A tryptophan sits in the middle of the site, just past two adjacent cysteines and a glycine and just before an aspartate. The target is a DUF4952 domain-containing protein from Pseudomonas, and the binder is a nanobody of 116 residues.

Target sequence: MSRRISKLLLAVACMFAGCAMAEPRCADFLAKLSDKPQFVEFLQCSQDLDAQGKPFVARYRVKGTDALAAERYLNHRFGLPMLRYICCGWDSTFYSYRDKKTRHWYLLGMGSEETPINTRKAWPQIEYFYLQVSLATEDP

Starting nanobody: QLQLVESGGGLVQAGGSLRLSCTASGSSPVMGWFRQGPGKEREFVAYITESGILTYYADSVKGRFTISRDNAKNTLYLQMNSLKSEDTAVYYCAASEEYDLDYDVWGKGTRVTVSS

A model of the two together, with the target as the first chain:
């Protein structure tokens, strides 16, 4: 009786997602976290063994003609603040987002290639912007 | 007051590699590396922005050096590959406390000597 009840309770607990959380893997994190727009091109995910936390780093690019839409997508979905022009290009803040389902912390960023273009109206003339989403595999 | 400490300098043979580190006592929106060779003026090497996405390199080091940062540790890195004797210099970490390239804070430097 007790052995069977214990095995049943353990089996039930292990069948729920909250109990059997899978190890994080390198992936297209934006696609896992949201309805990623098609104009956000996934390039690759790799592990940066030289960085603190040895994070998985998902990298993306977006054409300048889609960059305003990409910024709005990241702001609306994740709360990423608008980019600012700093010398030689556009850049976001260092920004962290917590996924409620997995409780993982992701670091999100968006930036342009190097450009003298310092107005948002002219973003379509910038060839590429880049997005980066990283997930630490170890606590910092 | 923000403080910067460089490490990782040393003697290396031409064609070799070194990795420099710079630990900051707090966060900075822009960090960079500069160097001063014997009898030369200090020159720009590379910078990286807060997100880590936007980087820029002096022409003399493009393709050989890689700048990176770890914002969780407030640490800046410079991976130097295919080193040449011309790369012999004292390397300085610099940071701007504003959103510009007017570097207000400097480390004491770390010496890199490339022998042929």
């Amino acid at each position: 009786m007790s052995r069977r009840i214990s095995k049943l309770l353990l089996a039930v607990a292990c069948m729920f997602a909250g109990c059997a959380m899978a190890e994080p893997r390198c992936a297209d994190f934006l696609a896992k976290l949201s309805d990623k727009p098609q104009f956000v091109e996934f390039l690759q995910c790799s592990q940066d063994l030289d960085a603190q936390g040895k994070p998985f780093v998902a990298r993306y690019r977006v054409k300048g003609t889609d960059a305003l839409a990409a910024e709005r997508y990241l702001n609306h979905r994740f709360g990423l603040p608008m980019l600012r022009y700093i010398c030689c290009g556009w850049d976001s803040t260092f920004y962290s987002y917590r996924d409620k389902k997995t409780r993982h912390w992701y670091l999100l960023g968006m930036g342009s290639e190097e450009t003298p273009i310092n107005t948002r109206k002219a973003w379509p003339q910038i060839e590429y912007f880049y997005l980066q989403v990283s997930l630490a595999t170890e606590d910092p | 007051q923000l403080q910067l400490v460089e490490s990782g300098g040393g003697l290396v043979q031409a064609g070799g590699s070194l990795r420099l580190s710079c630990t900051a006592s707090g966060s900075s929106p822009v960090m960079g590396w500069f160097r001063q060779g014997p009898g030369k003026e200090r020159e720009f090497v590379a910078y990286i922005t807060e997100s880590g996405i936007l980087t820029y390199y002096a022409d003399s080091v493009k393709g050989r050096f890689t700048i990176s940062r770890d914002n969780a540790k407030n640490t800046l890195y410079l991976q130097m590959n295919s080193l040449k004797s011309e790369d012999t210099a004292v390397y300085y970490c610099a940071a701007s406390e504003e959103y510009d390239l007017d570097y207000d804070v400097w480390g004491k430097g770390t010496r890199v000597t490339v022998s042929s």

Numbering is sequential along each chain and follows no antibody scheme. All structures and binding effects are computed rather than measured, so they may be mistaken. The starting nanobody cannot be placed reliably on the target.

## Mutant 1

Predicted binding for Leu54Asp, in the binder's CDR2 loop, seems weaker than for the start. The mutation swaps a hydrophobic side chain for a short acid, but neither design docks convincingly, so contacts cannot explain the drop. Leu54 stays.

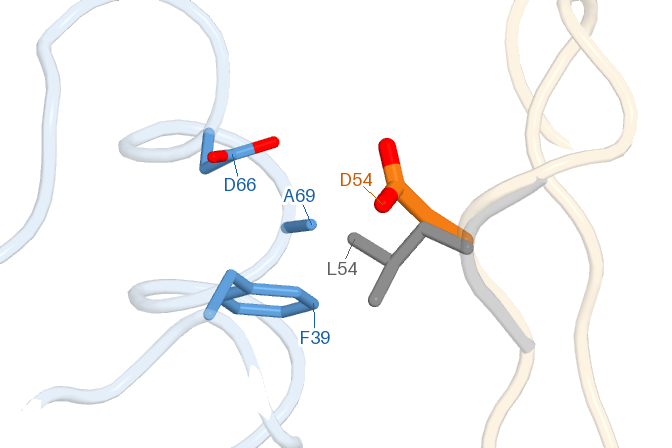
Leu54Asp near target Phe39, Asp66 and Ala69, with the old binder laid onto the new pose (old side chain gray, new orange, target blue). Here and below, any dashes link polar atoms that lie close in one sampled model; the text follows the consensus of the predictions, so the two can differ.

## Mutant 2

Following Tyr56Arg, just past CDR2, the modelled complex is far more stable. The binder now takes a defined position, with Arg56 forming a salt bridge to target Glu114. Pairing with this loop acid plausibly helps anchor it. This becomes the best design so far.

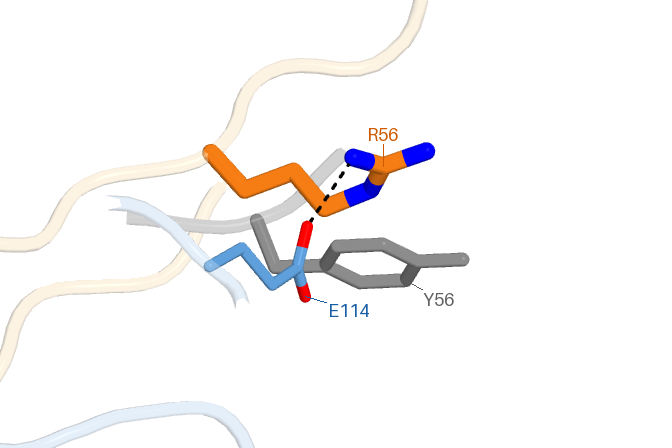
Tyr56Arg beside target Glu114.

## Mutant 3

The short version for Arg56Gly: likely no change in predicted binding. The salt bridge disappears, and binder Lys73 replaces Tyr77 in hydrogen bonding to target Gln52. The bridge therefore looks dispensable, and the earlier gain may owe as much to removing tyrosine. Arg56 is kept.

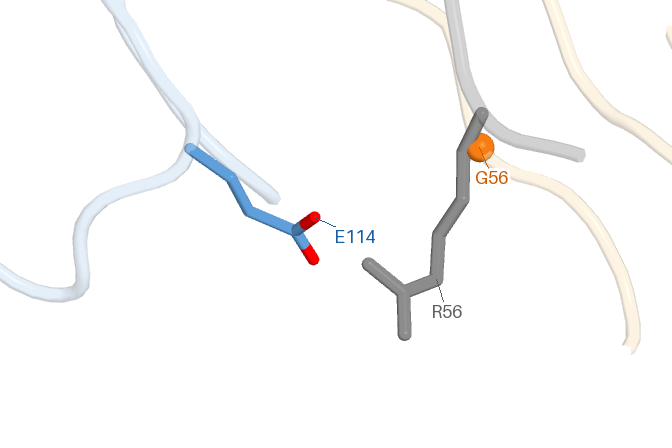
Arg56Gly beside target Glu114.

## Mutant 4

Computed binding for Leu54Phe/Arg56Tyr seems far weaker than for the best design so far. Leu54 had rested against target Cys88, Gly89 and Glu114, with Arg56 pairing with the same glutamate. With aromatic rings at both positions, no reliable pose remains. Crowding is possible, but the two effects cannot be separated here. Neither mutation is kept.

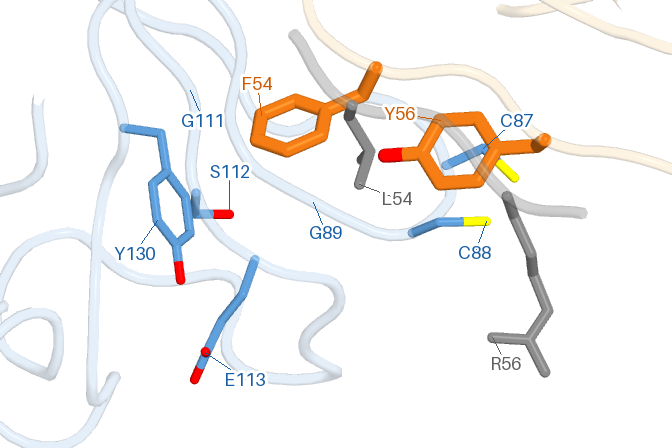
Leu54Phe/Arg56Tyr near target Cys87, Cys88, Gly89 and Glu113.

## Mutant 5

Following Leu54Glu, the predicted complex is much less stable, and its geometry becomes uncertain. Glutamate probably gives up leucine's nonpolar contact with target Cys88 and Gly89 while bringing a like charge toward Glu114. Leucine stays.

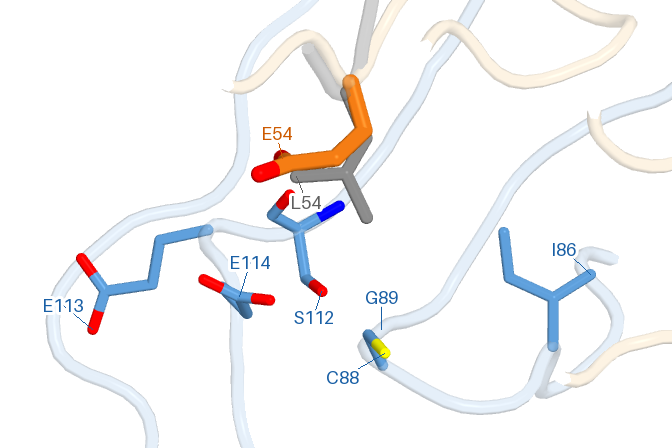
Leu54Glu laid onto the earlier pose, near target Cys88, Gly89, Glu113 and Glu114.

## Mutant 6

The short version for Glu50Trp/Ile53Val/Leu101Pro: about the same expected binding. Trp50 loses the salt bridge to target Arg84 but keeps a backbone hydrogen bond to Asp91 and contact with Thr93 and Phe94. Val53 still touches target Gly109, Met110 and Tyr130, though no longer Gly111 or Gln132. In CDR3, Pro101 holds target Cys87 and releases Cys88. New framework contacts with target Asp50 and Gln52 may offset these losses. The set is not adopted.

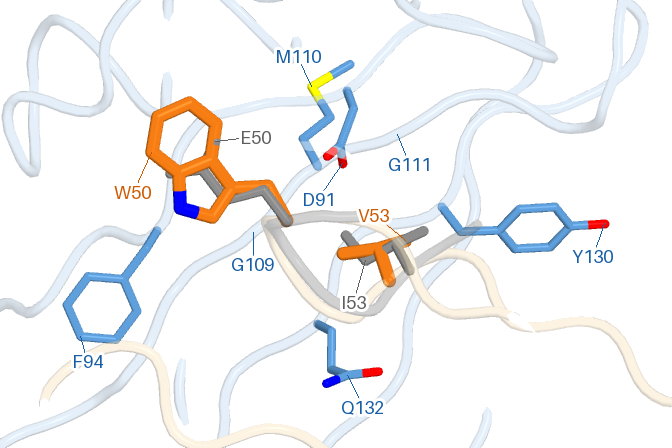
Ile53Val and Glu50Trp among target Asp91, Phe94, Met110 and Tyr130.

## Mutant 7

Modelled binding for Ile53Arg/Leu54Phe/Leu101Val seems far weaker, and the mutant is dropped. Ile53 had lain across target Gly109, Met110, Gly111, Tyr130 and Gln132, an uncharged strand surface that probably suits arginine poorly. The other two mutations alter residues touching the target's cysteine pair, so any of the three could account for the loss of a defined pose.

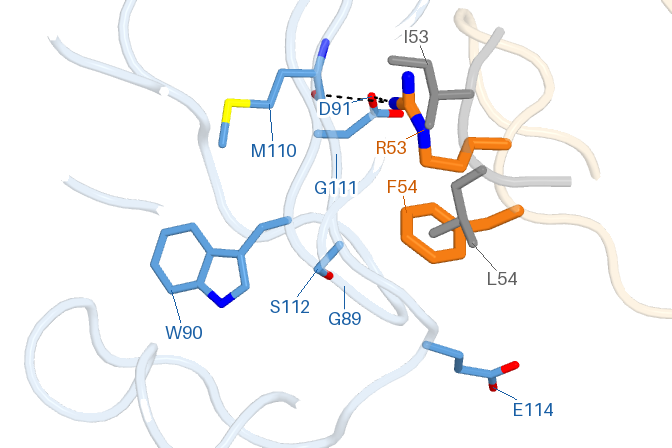
Ile53Arg and Leu54Phe near target Trp90, Asp91, Met110 and Glu114.

## Mutant 8

Following Thr49Ala/Ser51Lys/Ile53Leu, the computed complex is far less stable and has no dependable arrangement. Binder Thr49 and Ser51 had both hydrogen bonded to target Asp91. Removing their hydroxyls is a plausible cause, though lysine's length or the altered branching at position 53 could also matter. None is retained.

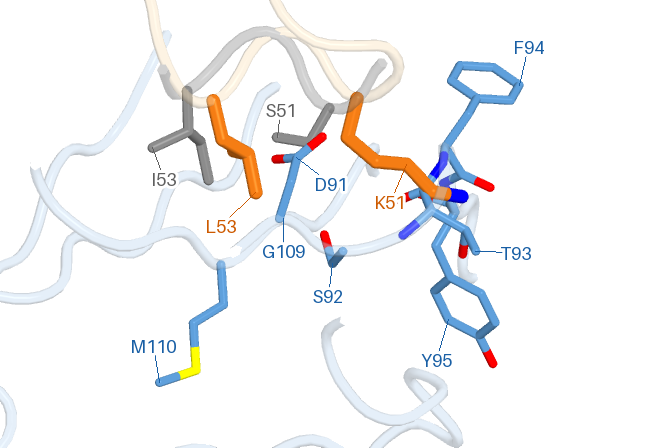
Ile53Leu and Ser51Lys laid onto the earlier pose, near target Asp91, Ser92, Phe94 and Met110.

## Mutant 9

The short version for Leu54Phe alone: likely much worse binding, by prediction. Leucine's fit against target Cys88, Gly89 and Glu114 gives way to uncertain docking. In this background the ring is enough to do the damage, perhaps because the loop cannot accommodate its bulk. Leu54 remains.

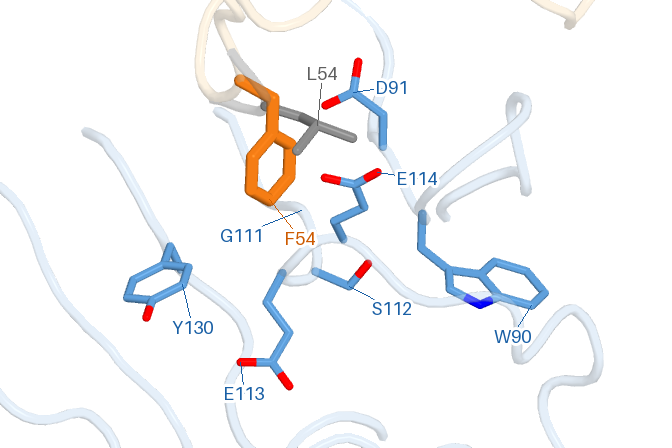
Leu54Phe near target Trp90, Asp91, Glu113 and Glu114.

## Mutant 10

Predicted binding for Thr49Gly/Leu54Phe/Tyr103Phe seems stronger than for the best design so far. Phe54 keeps leucine's partners and also reaches target Asp91 and Glu113. Gly49 gives up threonine's contact with target Ile86 and its hydrogen bond to Asp91, which it now only grazes. Binder Tyr47 shifts its hydrogen bonding from target Glu114 to the backbone of Cys87 and Cys88, and binder Arg19 gains a salt bridge to target Asp50.

Position 103 has no lasting target contact before or after. Since Leu54Phe fails alone, the likeliest reading is that glycine supplies room or flexibility for the ring, though no mutant isolates this. All three mutations carry forward.

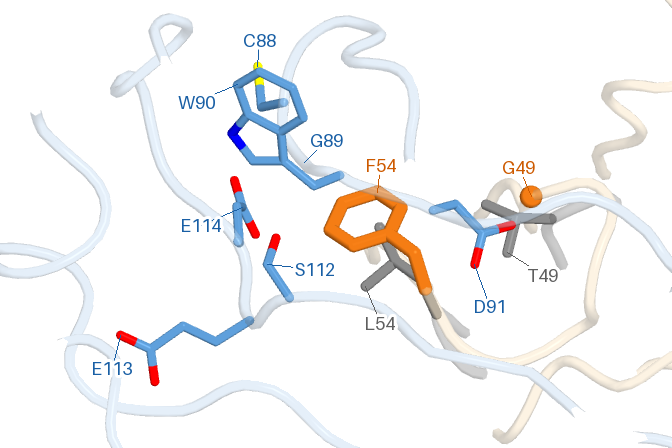
Leu54Phe and Thr49Gly with target Cys88, Gly89, Asp91, Glu113 and Glu114.

## Mutant 11

Following Tyr47Leu/Gly49Pro/Tyr99Arg, the modelled complex is much less stable, with no clear binding mode. Leu47 lacks the hydroxyl for bonding to the target's cysteine backbone. Tyr99 had lain against target Arg84 and Ile86 and bonded to the Arg84 backbone, where another arginine may be repelled. Proline could also stiffen CDR2. The causes are entangled, and the set is discarded.

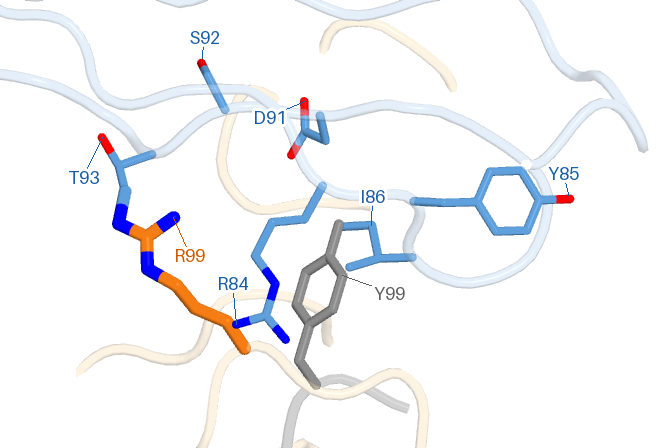
Tyr99Arg near target Arg84, Tyr85 and Ile86.

## Mutant 12

The short version for Gly49Thr/Ile53Asn: far worse expected binding. The binder no longer settles on the target. Threonine recreates the Thr49 and Phe54 pairing of mutant 9, while asparagine puts a polar amide where isoleucine covered target Met110 and Tyr130. Either might suffice, and neither is kept.

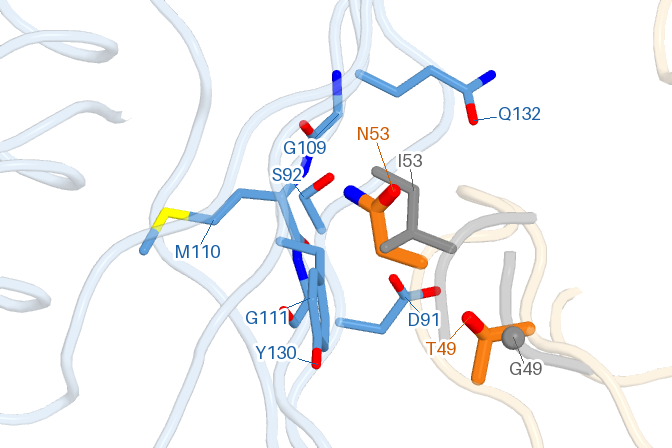
Ile53Asn and Gly49Thr laid onto the earlier pose, near target Asp91, Met110 and Tyr130.

## Mutant 13

Computed binding for Ile53Val/Arg56Tyr seems stronger than for the best design so far. Val53 lets go of target Gln132 but keeps Gly109, Met110, Gly111 and Tyr130. Tyr56 gives up the salt bridge and lies against both Glu114 and Cys88 of the target. Binder Tyr47 adds packing against target Cys87, and the Phe54 backbone gains a hydrogen bond to target Asp91.

The smaller valine may let the loop seat more closely, though the credit cannot be divided. Tyr56, unfavorable in the starting design, appears to depend on its neighbors. Both mutations carry forward.

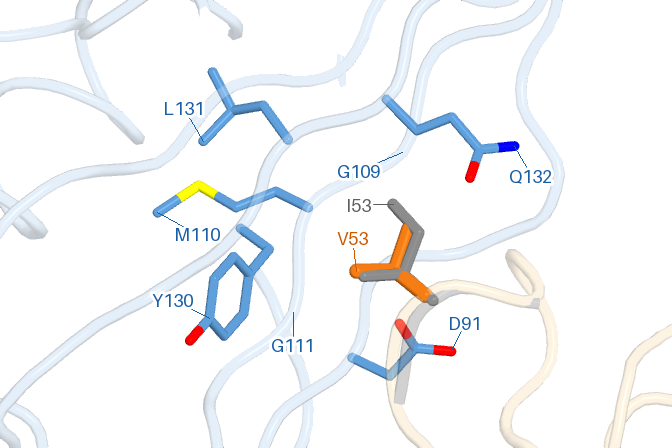
Ile53Val against target Gly109, Met110, Gly111 and Tyr130.

## Mutant 14

Following Gly49Thr/Val53Ile/Phe54Gly, the predicted complex is far less stable and loses its defined pose. Gly54 removes the ring that spanned target Cys88, Gly89, Asp91, Glu113 and Glu114. That loss is a likely cause, but the restored bulk at positions 49 and 53 may also fit poorly with Tyr56. The mutant is set aside.

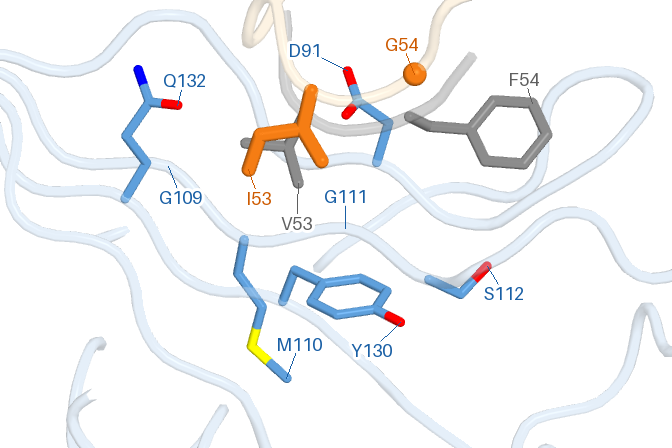
Val53Ile and Phe54Gly near target Asp91, Met110, Gly111 and Tyr130.

## Mutant 15

The short version for Ser51Val/Gly52Glu: likely much worse binding in the model, with no trustworthy placement. Ser51 had bonded to target Asp91 through both side chain and backbone, and to the Ser92 backbone. Valine lacks the hydroxyl, and glutamate puts an acid where Gly52 just brushed Asp91. Both plausibly disturb the loop around that aspartate, and both are dropped.

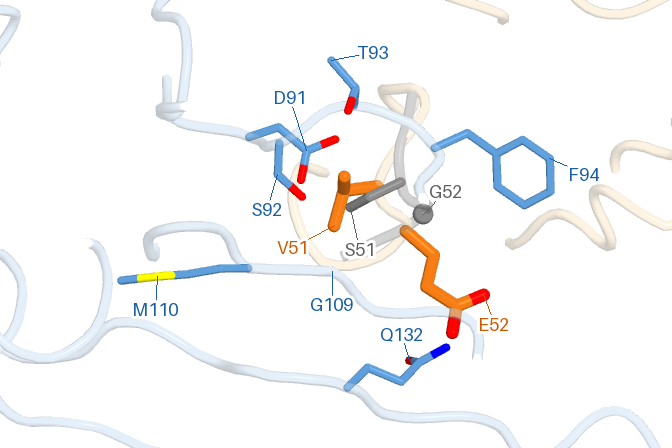
Ser51Val/Gly52Glu laid onto the earlier pose, near target Asp91, Ser92 and Thr93.

## Mutant 16

Expected binding for Val53Gln seems far weaker than for the best design so far. This single mutation undoes the docking. The target patch of Gly109, Met110, Gly111 and Tyr130 probably favors a compact hydrocarbon over a longer amide that needs hydrogen bond partners. Valine stays.

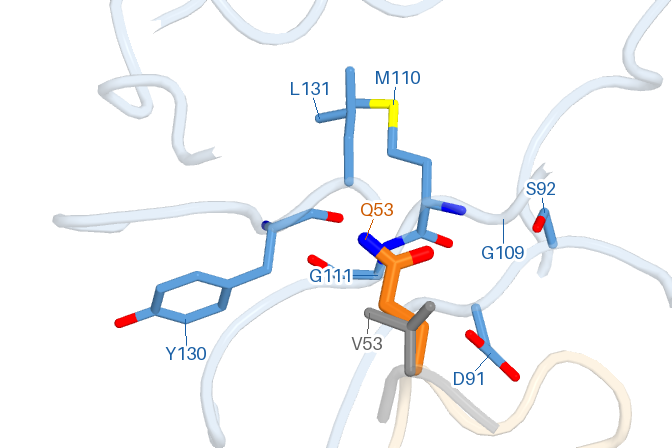
Val53Gln laid onto the earlier pose, near target Gly109, Met110, Gly111 and Tyr130.

## Mutant 17

Following Val53Arg/Tyr99Trp, the computed complex is much less stable, and the binder's position is again unresolved. Arginine brings charge and length to the patch that disfavored glutamine, while tryptophan may disrupt the hold Tyr99 had on target Arg84 and Ile86. Position 53 is the stronger suspect, but it is not isolated here. Neither mutation is kept.

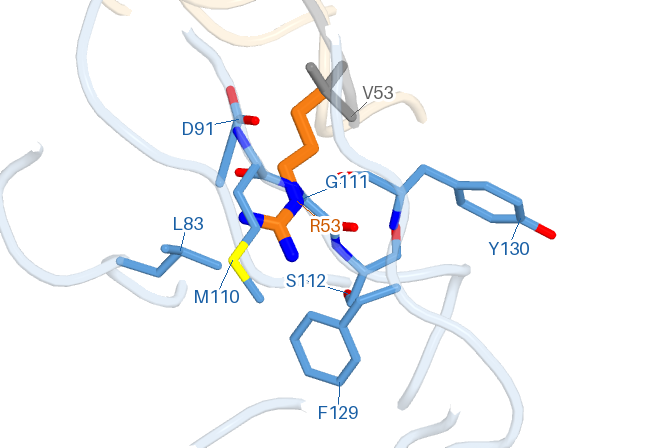
Val53Arg laid onto the earlier pose, near target Met110, Gly111, Phe129 and Tyr130.

## What the target favors

The best design overall is mutant 13, which differs from the start by Thr49Gly/Ile53Val/Leu54Phe/Tyr103Phe. Its predicted binding is far better than the start's, with moderate confidence in the interface.

Final sequence: QLQLVESGGGLVQAGGSLRLSCTASGSSPVMGWFRQGPGKEREFVAYIGESGVFTYYADSVKGRFTISRDNAKNTLYLQMNSLKSEDTAVYYCAASEEYDLDFDVWGKGTRVTVSS

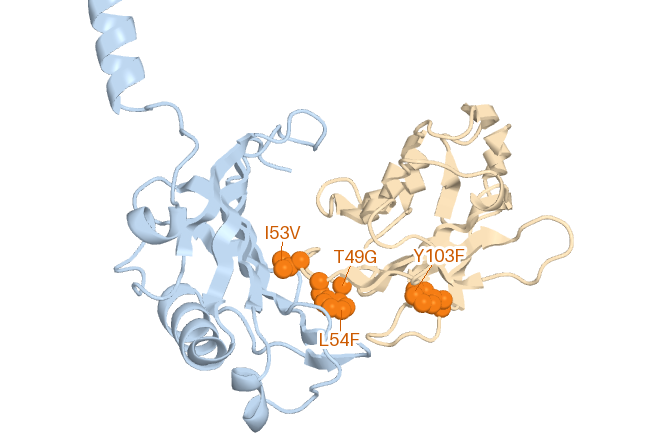
The final complex, with the target pale blue, the binder pale orange and the side chains that differ from the start as orange spheres.

The predictions favor an interface carried by CDR2 around target Asp91. Binder Ser51 supplies a small hydroxyl for that acid, and the backbones of residues 50, 51 and 54 add hydrogen bonds. Glu50 pairs with target Arg84, although tryptophan is tolerated there in one combination. Position 53 does best as a compact, branched hydrophobe, valine or isoleucine, over target Gly109 to Gly111 and Tyr130. Position 54 favors a hydrophobe against target Cys88 and Gly89, with phenylalanine succeeding only in designs that also carry Gly49 and Phe103. Position 56 needs no positive charge, and tyrosine suits it in the reshaped loop.

Around this core, binder Val30, Tyr47, Tyr99 and Leu101 cover target Ile86 with aliphatic and aromatic side chains, while binder Arg19 and Lys62 pair with target Asp50 and Glu114, respectively. None of these is tested alone.

The predictions disfavor acids at position 54, polar or charged side chains at 53, Phe54 together with Thr49, and combinations that remove the Ser51 hydroxyl or replace Tyr99. They favor tuning neighboring loop positions together, since a side chain that fails alone can fit once its neighbors change.